The surface this binder covers on its target, a START-like domain-containing protein, is made of helices, nearby loops and a little strand, and it mixes aromatic, polar and charged side chains. The binder is a helical minibinder of 63 residues. All the structures here are computed models, and the binding outcomes are predictions drawn from them, not measurements.

Target sequence: MSKKQIYTLEYPVRCSPAILYEFLSTPAGLQEWFADKVDERDNVFSFSWNGGTPDKAELIEKELDKYVRYRWLHLAKEEYFEFRIEKTEITNQTILVIKDFAEKGEIKDQSQLWEYQVKDLFHRLGN

Starting binder: SEEERRMRAEALRELRALREAFEAKGDTEPADFAQALIDSVENGGSLMLAQSGMNFLFSLARQ

Modelled complex:
């Protein structure tokens, strides 16, 4: 039985919260950076890559322009991944905050993957 | 399970092909990431991490 830990990543970005939220919360937005094809029905998102079998996640929490939280349907109910949008106090810079679960030995590799995916997202946003 | 073992074997074949392709191009960073994913799969690591990593690497290779 694996023991997973929550971990948090933060990425500064030049983007309005509303635009960023769209890319994190909608099928069309997620399809720009997260998966090749994204469909949604009744808060269940289907993600597929390279014509493969879709992975499904439920959107379990959201607040417009603030955050979205997803839970992979094949994983334990207490596990989730979350995109949260924050602003710095001094520079008023938008920060994408990602929370995720992984086994301790996998956090480094999962964080590297998030970094690659986020760089692709930010490129599409004009960063 | 039998299906999981088949999926892991398929992932390893694809990751090795991706690593070799990036090595041939001289792209050491993505090749090293592919190797990290290979090591993870061989040690019983998450198949979802491996699949997500492959998806990114396929996209990068097509550029």
């Amino acid at each position: 039985m694996s023991k997973k830990q929550i971990y948090t990543l933060e990425y500064p970005v030049r983007c309005s919260p509303a635009i960023l939220y769209e890319f994190l919360s909608t099928p069309a937005g997620l399809q720009e950076w997260f998966a090749d094809k994204v469909d949604e029905r009744d808060n269940v998102f289907s993600f597929s890559w390279n014509g493969g079998t879709p992975d499904k996640a439920e959107l379990i929490e959201k607040e417009l322009d603030k955050y979205v939280r997803y839970r992979w349907l094949h994983l334990a109910k207490e596990e989730y991944f979350e995109f949260r949008i924050e602003k710095t106090e001094i520079t008023n810079q938008t920060i994408l905050v990602i929370k995720d679960f992984a086994e301790k030995g996998e956090i480094k590799d999962q964080s590297q993957l998030w970094e690659y995916q986020v760089k692709d997202l930010f490129h599409r946003l004009g960063n | 399970s039998e299906e999981e073992r088949r999926m892991r074997a398929e992932a390893l074949r694809e990751l090795r092909a991706l690593r070799e392709a990036f090595e041939a191009k001289g792209d050491t960073e993505p090749a090293d990431f592919a190797q990290a994913l290979i090591d993870s799969v061989e040690n019983g690591g998450s198949l979802m991490l491996a699949q997500s990593g492959m998806n990114f690497l396929f996209s990068l290779a097509r550029q």

Each variant is compared with the parent, meaning the best design so far. The first parent is the starting binder, which has no reliable placement on the target, so its contacts are unknown.

The first variant pairs F33Q in the binder's helix 2 with L49K in helix 3. Introducing them is predicted to lower binding, and the pose stays uncertain. Trading hydrophobic side chains for polar ones may remove useful packing surface, but neither replacement can be blamed separately.

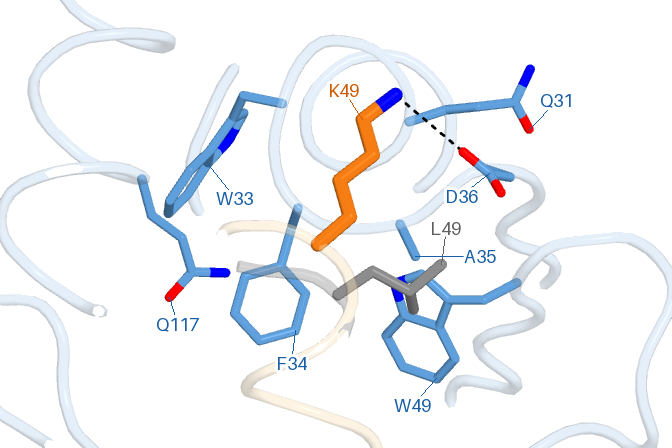
L49K near target W33, D36 and W49, with the old binder laid onto the new pose, the old side chain gray, the new one orange and target residues blue. In every panel, a dashed line is a polar contact in that particular model; the discussion ignores those that don't recur across predictions.

L49M alone swaps the branched leucine for a flexible side chain that is still hydrophobic. Predicted affinity is compromised. No dependable pose emerges, so a preference for leucine's shape is only a guess.

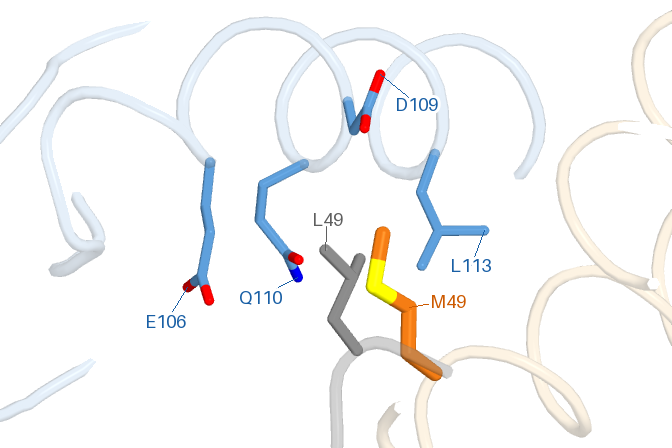
L49M with target E106, D109, Q110 and L113.

L49Q puts a neutral amide at the same position. Benchmarked against the parent, this variant ranks lower for predicted binding, again without a clear placement. Added polarity may contribute, though it would not account for the methionine result.

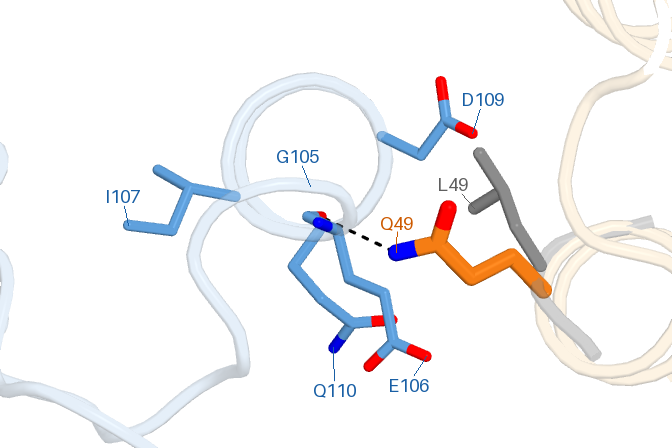
L49Q near target E106, D109 and Q110, with the old binder superimposed on the new pose.

N55D turns an amide in helix 3 into an acid of nearly the same shape. Against the parent, it likely loses on binding. The complex remains too uncertain to show what the added charge meets.

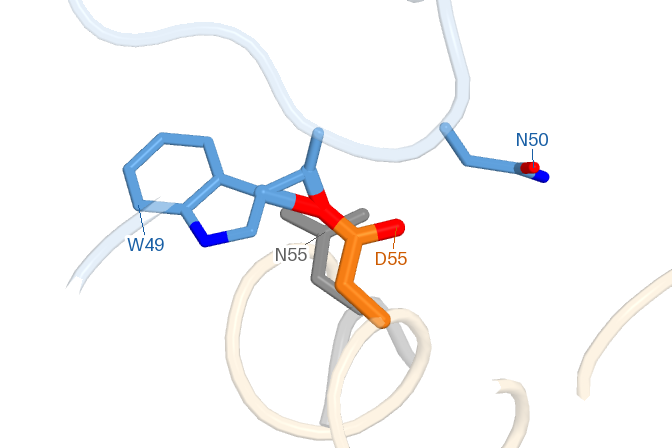
N55D with target W49 and N50.

S52A removes a hydroxyl from helix 3. The replacement is computed to be unfavorable for binding. Alanine usually suits a helix well, and there are no trustworthy contacts to explain the loss.

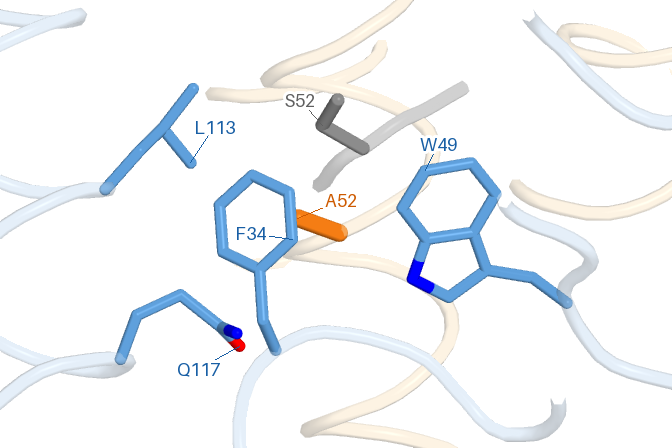
S52A with target F34, W49, L113 and Q117.

The next variant combines F33Y, adding a hydroxyl to the ring in helix 2, with R62D, reversing a charge near the end of helix 3. Together they render the binder less potent in the prediction. The pose is unresolved and their effects cannot be separated. The starting design remains the parent.

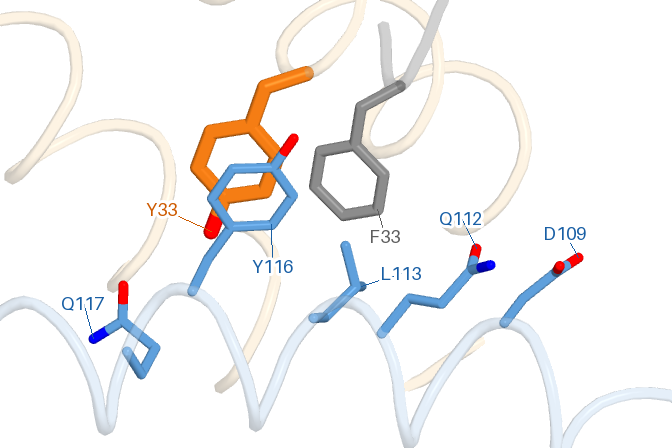
F33Y with target Q112, L113 and Y116.

S59R replaces a small serine in helix 3, its contacts unknown, with a long, positively charged side chain. Introducing it is predicted to raise binding, and the binder now takes a well-defined pose. Its R59 lies against target D36 and forms salt bridges with D36 and D120. Pairing with these acids probably anchors the helix, despite the like charge of target R124 nearby. S59R is carried forward.

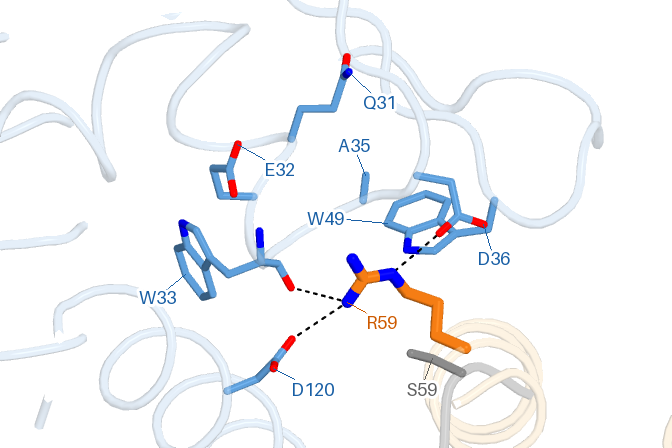
S59R with target W33, D36, W49 and D120.

In this parent, the binder's N55 rests against target W49, and N55Q lengthens it by one methylene. Modelled affinity is compromised, and the pose becomes uncertain again. Since aspartate also lost here, on the earlier parent, the position may need both asparagine's short reach and its neutrality.

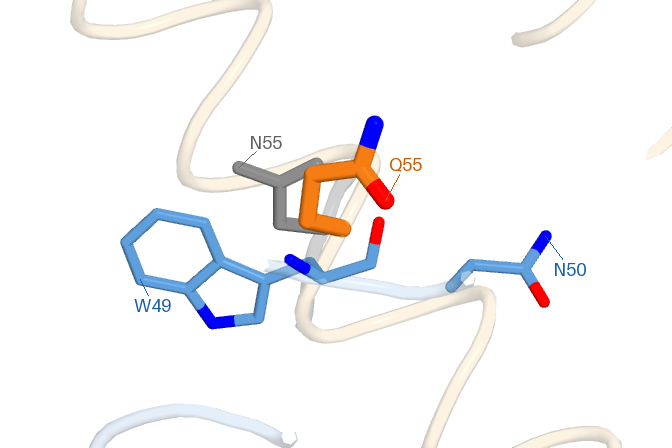
N55Q with target W49 and N50.

A36G removes a methyl group in helix 2 that only grazes target D109. Set beside the parent, the variant ranks lower for predicted binding and has no reliable placement. With so little contact to lose, glycine's tendency to destabilize helices is a plausible cause.

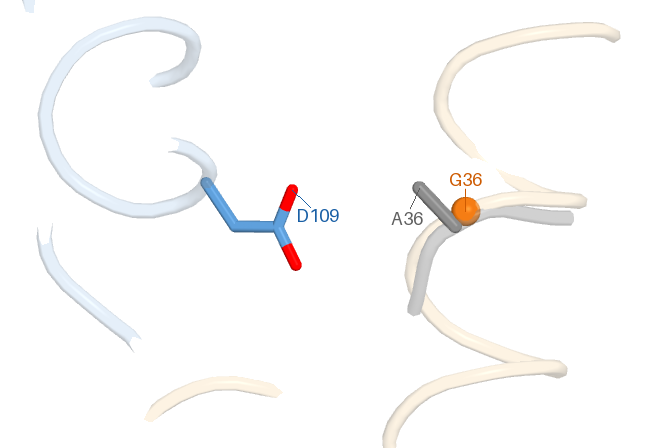
A36G with target D109.

L49H puts an imidazole where the binder's leucine packs against target E106, D109 and Q110. Against the parent, it is predicted to lose on binding by a wide margin, and the defined pose disappears. Those target residues are polar, but leucine may fit against the carbon portions of their side chains in a way a polar ring cannot.

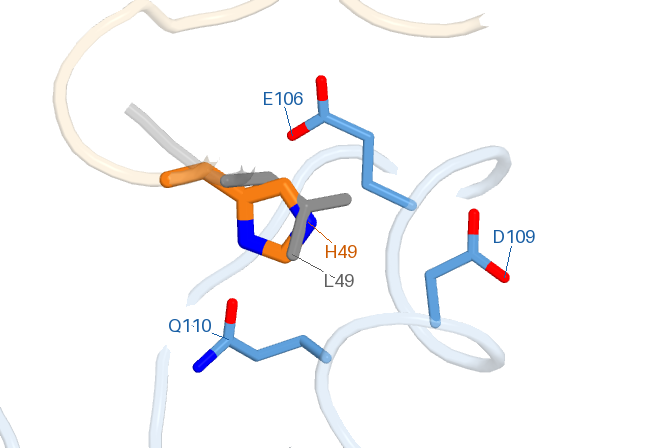
L49H with target E106, D109 and Q110.

A61R adds a positive charge at a helix 3 position with no consistent target contact. It is about neutral for predicted binding. The arginine finds no steady partner either, which probably explains the tie, although binder F58 now meets target N50. The replacement is not kept.

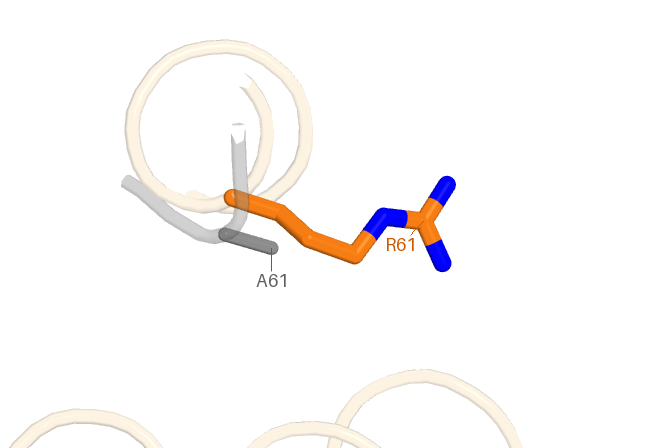
A61R, with no target residue close enough to draw.

F33M replaces the helix 2 ring that sits against target Q112, L113 and Y116. It renders the binder less potent in the model, with no settled pose. A broad, rigid ring likely covers this patch better than a flexible chain does.

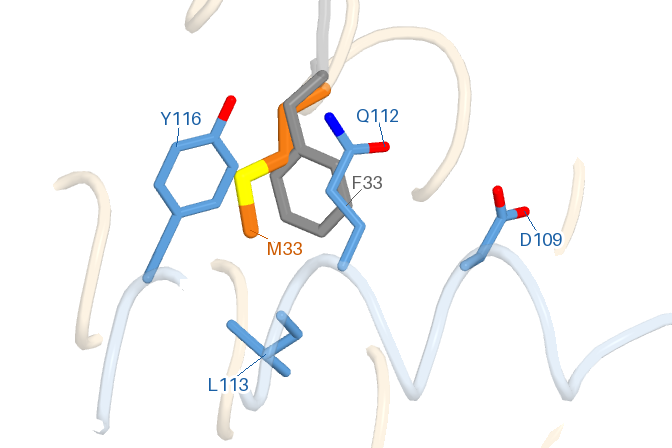
F33M with target D109, Q112, L113 and Y116.

M48D and S52Q come together in helix 3, where M48 leans on target W72 and L75, and S52 just brushes target L113. Introducing the pair is predicted to raise binding greatly. Binder D48 makes only light contact with target H74 and L75, while Q52 hydrogen bonds to target Q110. Glutamine's longer reach may supply a bond that serine could not, and aspartate may suit the start of a helix, but neither is tested alone. Both pass into the new parent.

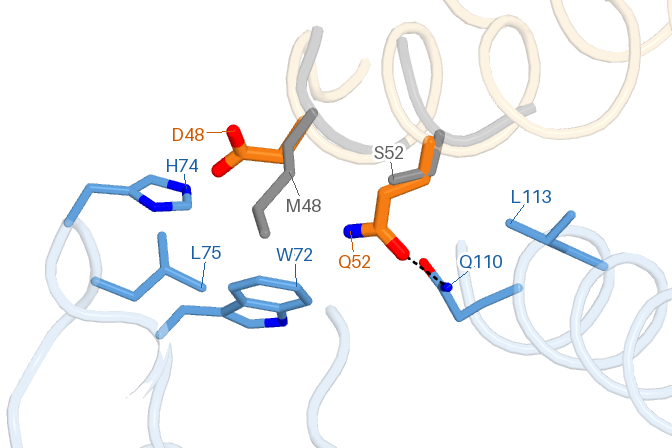
M48D and S52Q with target W72, H74, L75, Q110 and L113.

P30M changes a helix 2 proline that has no lasting contact with the target. Predicted affinity is improved. Binder M30 now packs against target Y116, probably extending the hydrophobic patch around binder F33, though removing proline could also affect the backbone. This replacement is kept.

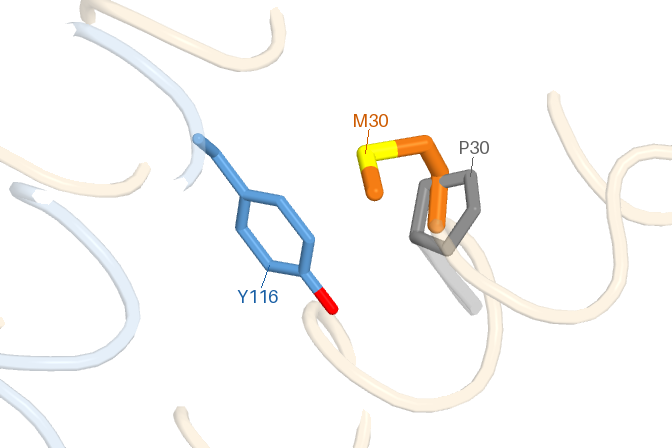
P30M with target Y116.

L49F enlarges the binder's leucine, which still lies against target E106, D109 and Q110. Benchmarked against the parent, the variant ranks lower for computed binding. The ring keeps target D109 and Q110 and reaches L113, but gives up E106. Taken with the other replacements here, this suggests that leucine's shape matters more than hydrophobicity alone.

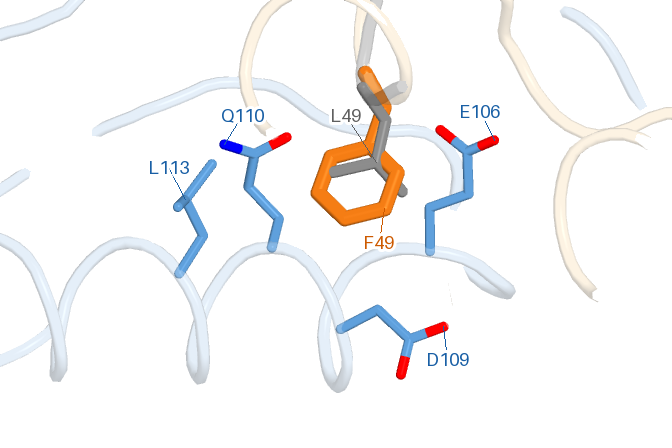
L49F with target E106, D109, Q110 and L113.

F58S exchanges a helix 3 phenylalanine that has no stable target contact for a small polar residue. Against the parent, it likely wins on binding. Serine does not engage the target either, but binder R62 now settles against target N50. The benefit may therefore be indirect, with the end of the helix sitting differently once the ring is gone. F58S is retained.

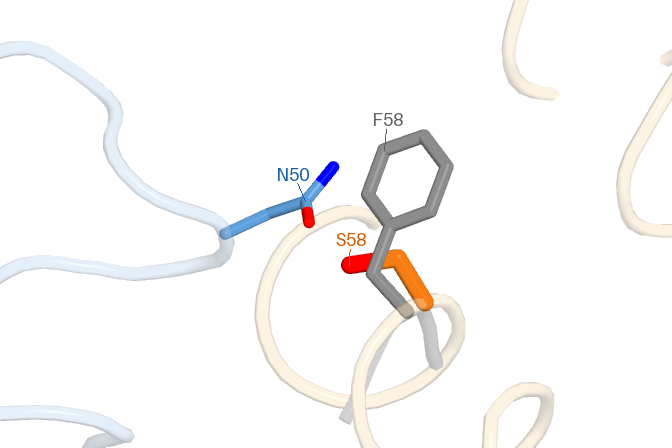
F58S with target N50.

The best design overall carries P30M, M48D, S52Q, F58S and S59R. It ranks far above the start for predicted binding, and its interface is modelled with confidence.

Final sequence: SEEERRMRAEALRELRALREAFEAKGDTEMADFAQALIDSVENGGSLDLAQQGMNFLSRLARQ

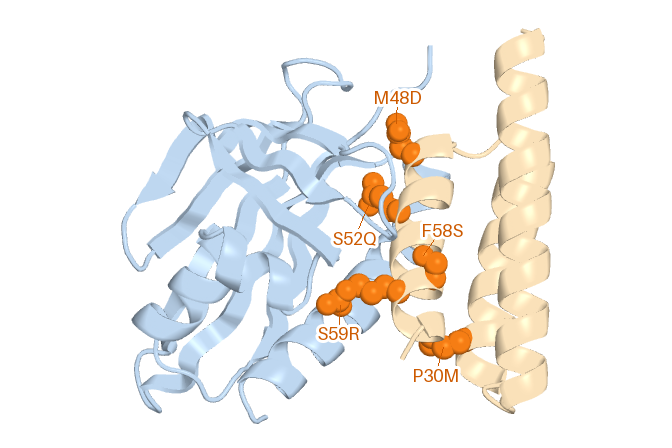
The whole final complex, with the target pale blue, the binder pale orange and side chains that differ from the start as orange spheres.

For this target, the predictions favor an arginine at binder position 59, bridging target D36 and D120. In the final model it also lies against target W33 and W49 and hydrogen bonds to the backbone of Q31, E32 and W33, while binder R62 adds its own salt bridge to target D36. The target helix bearing L113 and Y116 appears to want hydrophobic cover, supplied by the binder's F33 and F56, with M30 also on Y116. F56 is never varied, so its role rests on the model alone.

Along the binder's helix 3, the favored residues are leucine at 49 against target E106, D109 and Q110, and asparagine at 55 against target W49. Aspartate at 48 and glutamine at 52 are favored as a pair, and in the final model they hydrogen bond to target H74 and Q110 respectively. At binder position 58, serine is preferred to an unengaged phenylalanine. The predictions argue against polar, flexible or bulkier substitutes at 49, a longer or acidic residue at 55, glycine at 36, and giving up the ring at 33.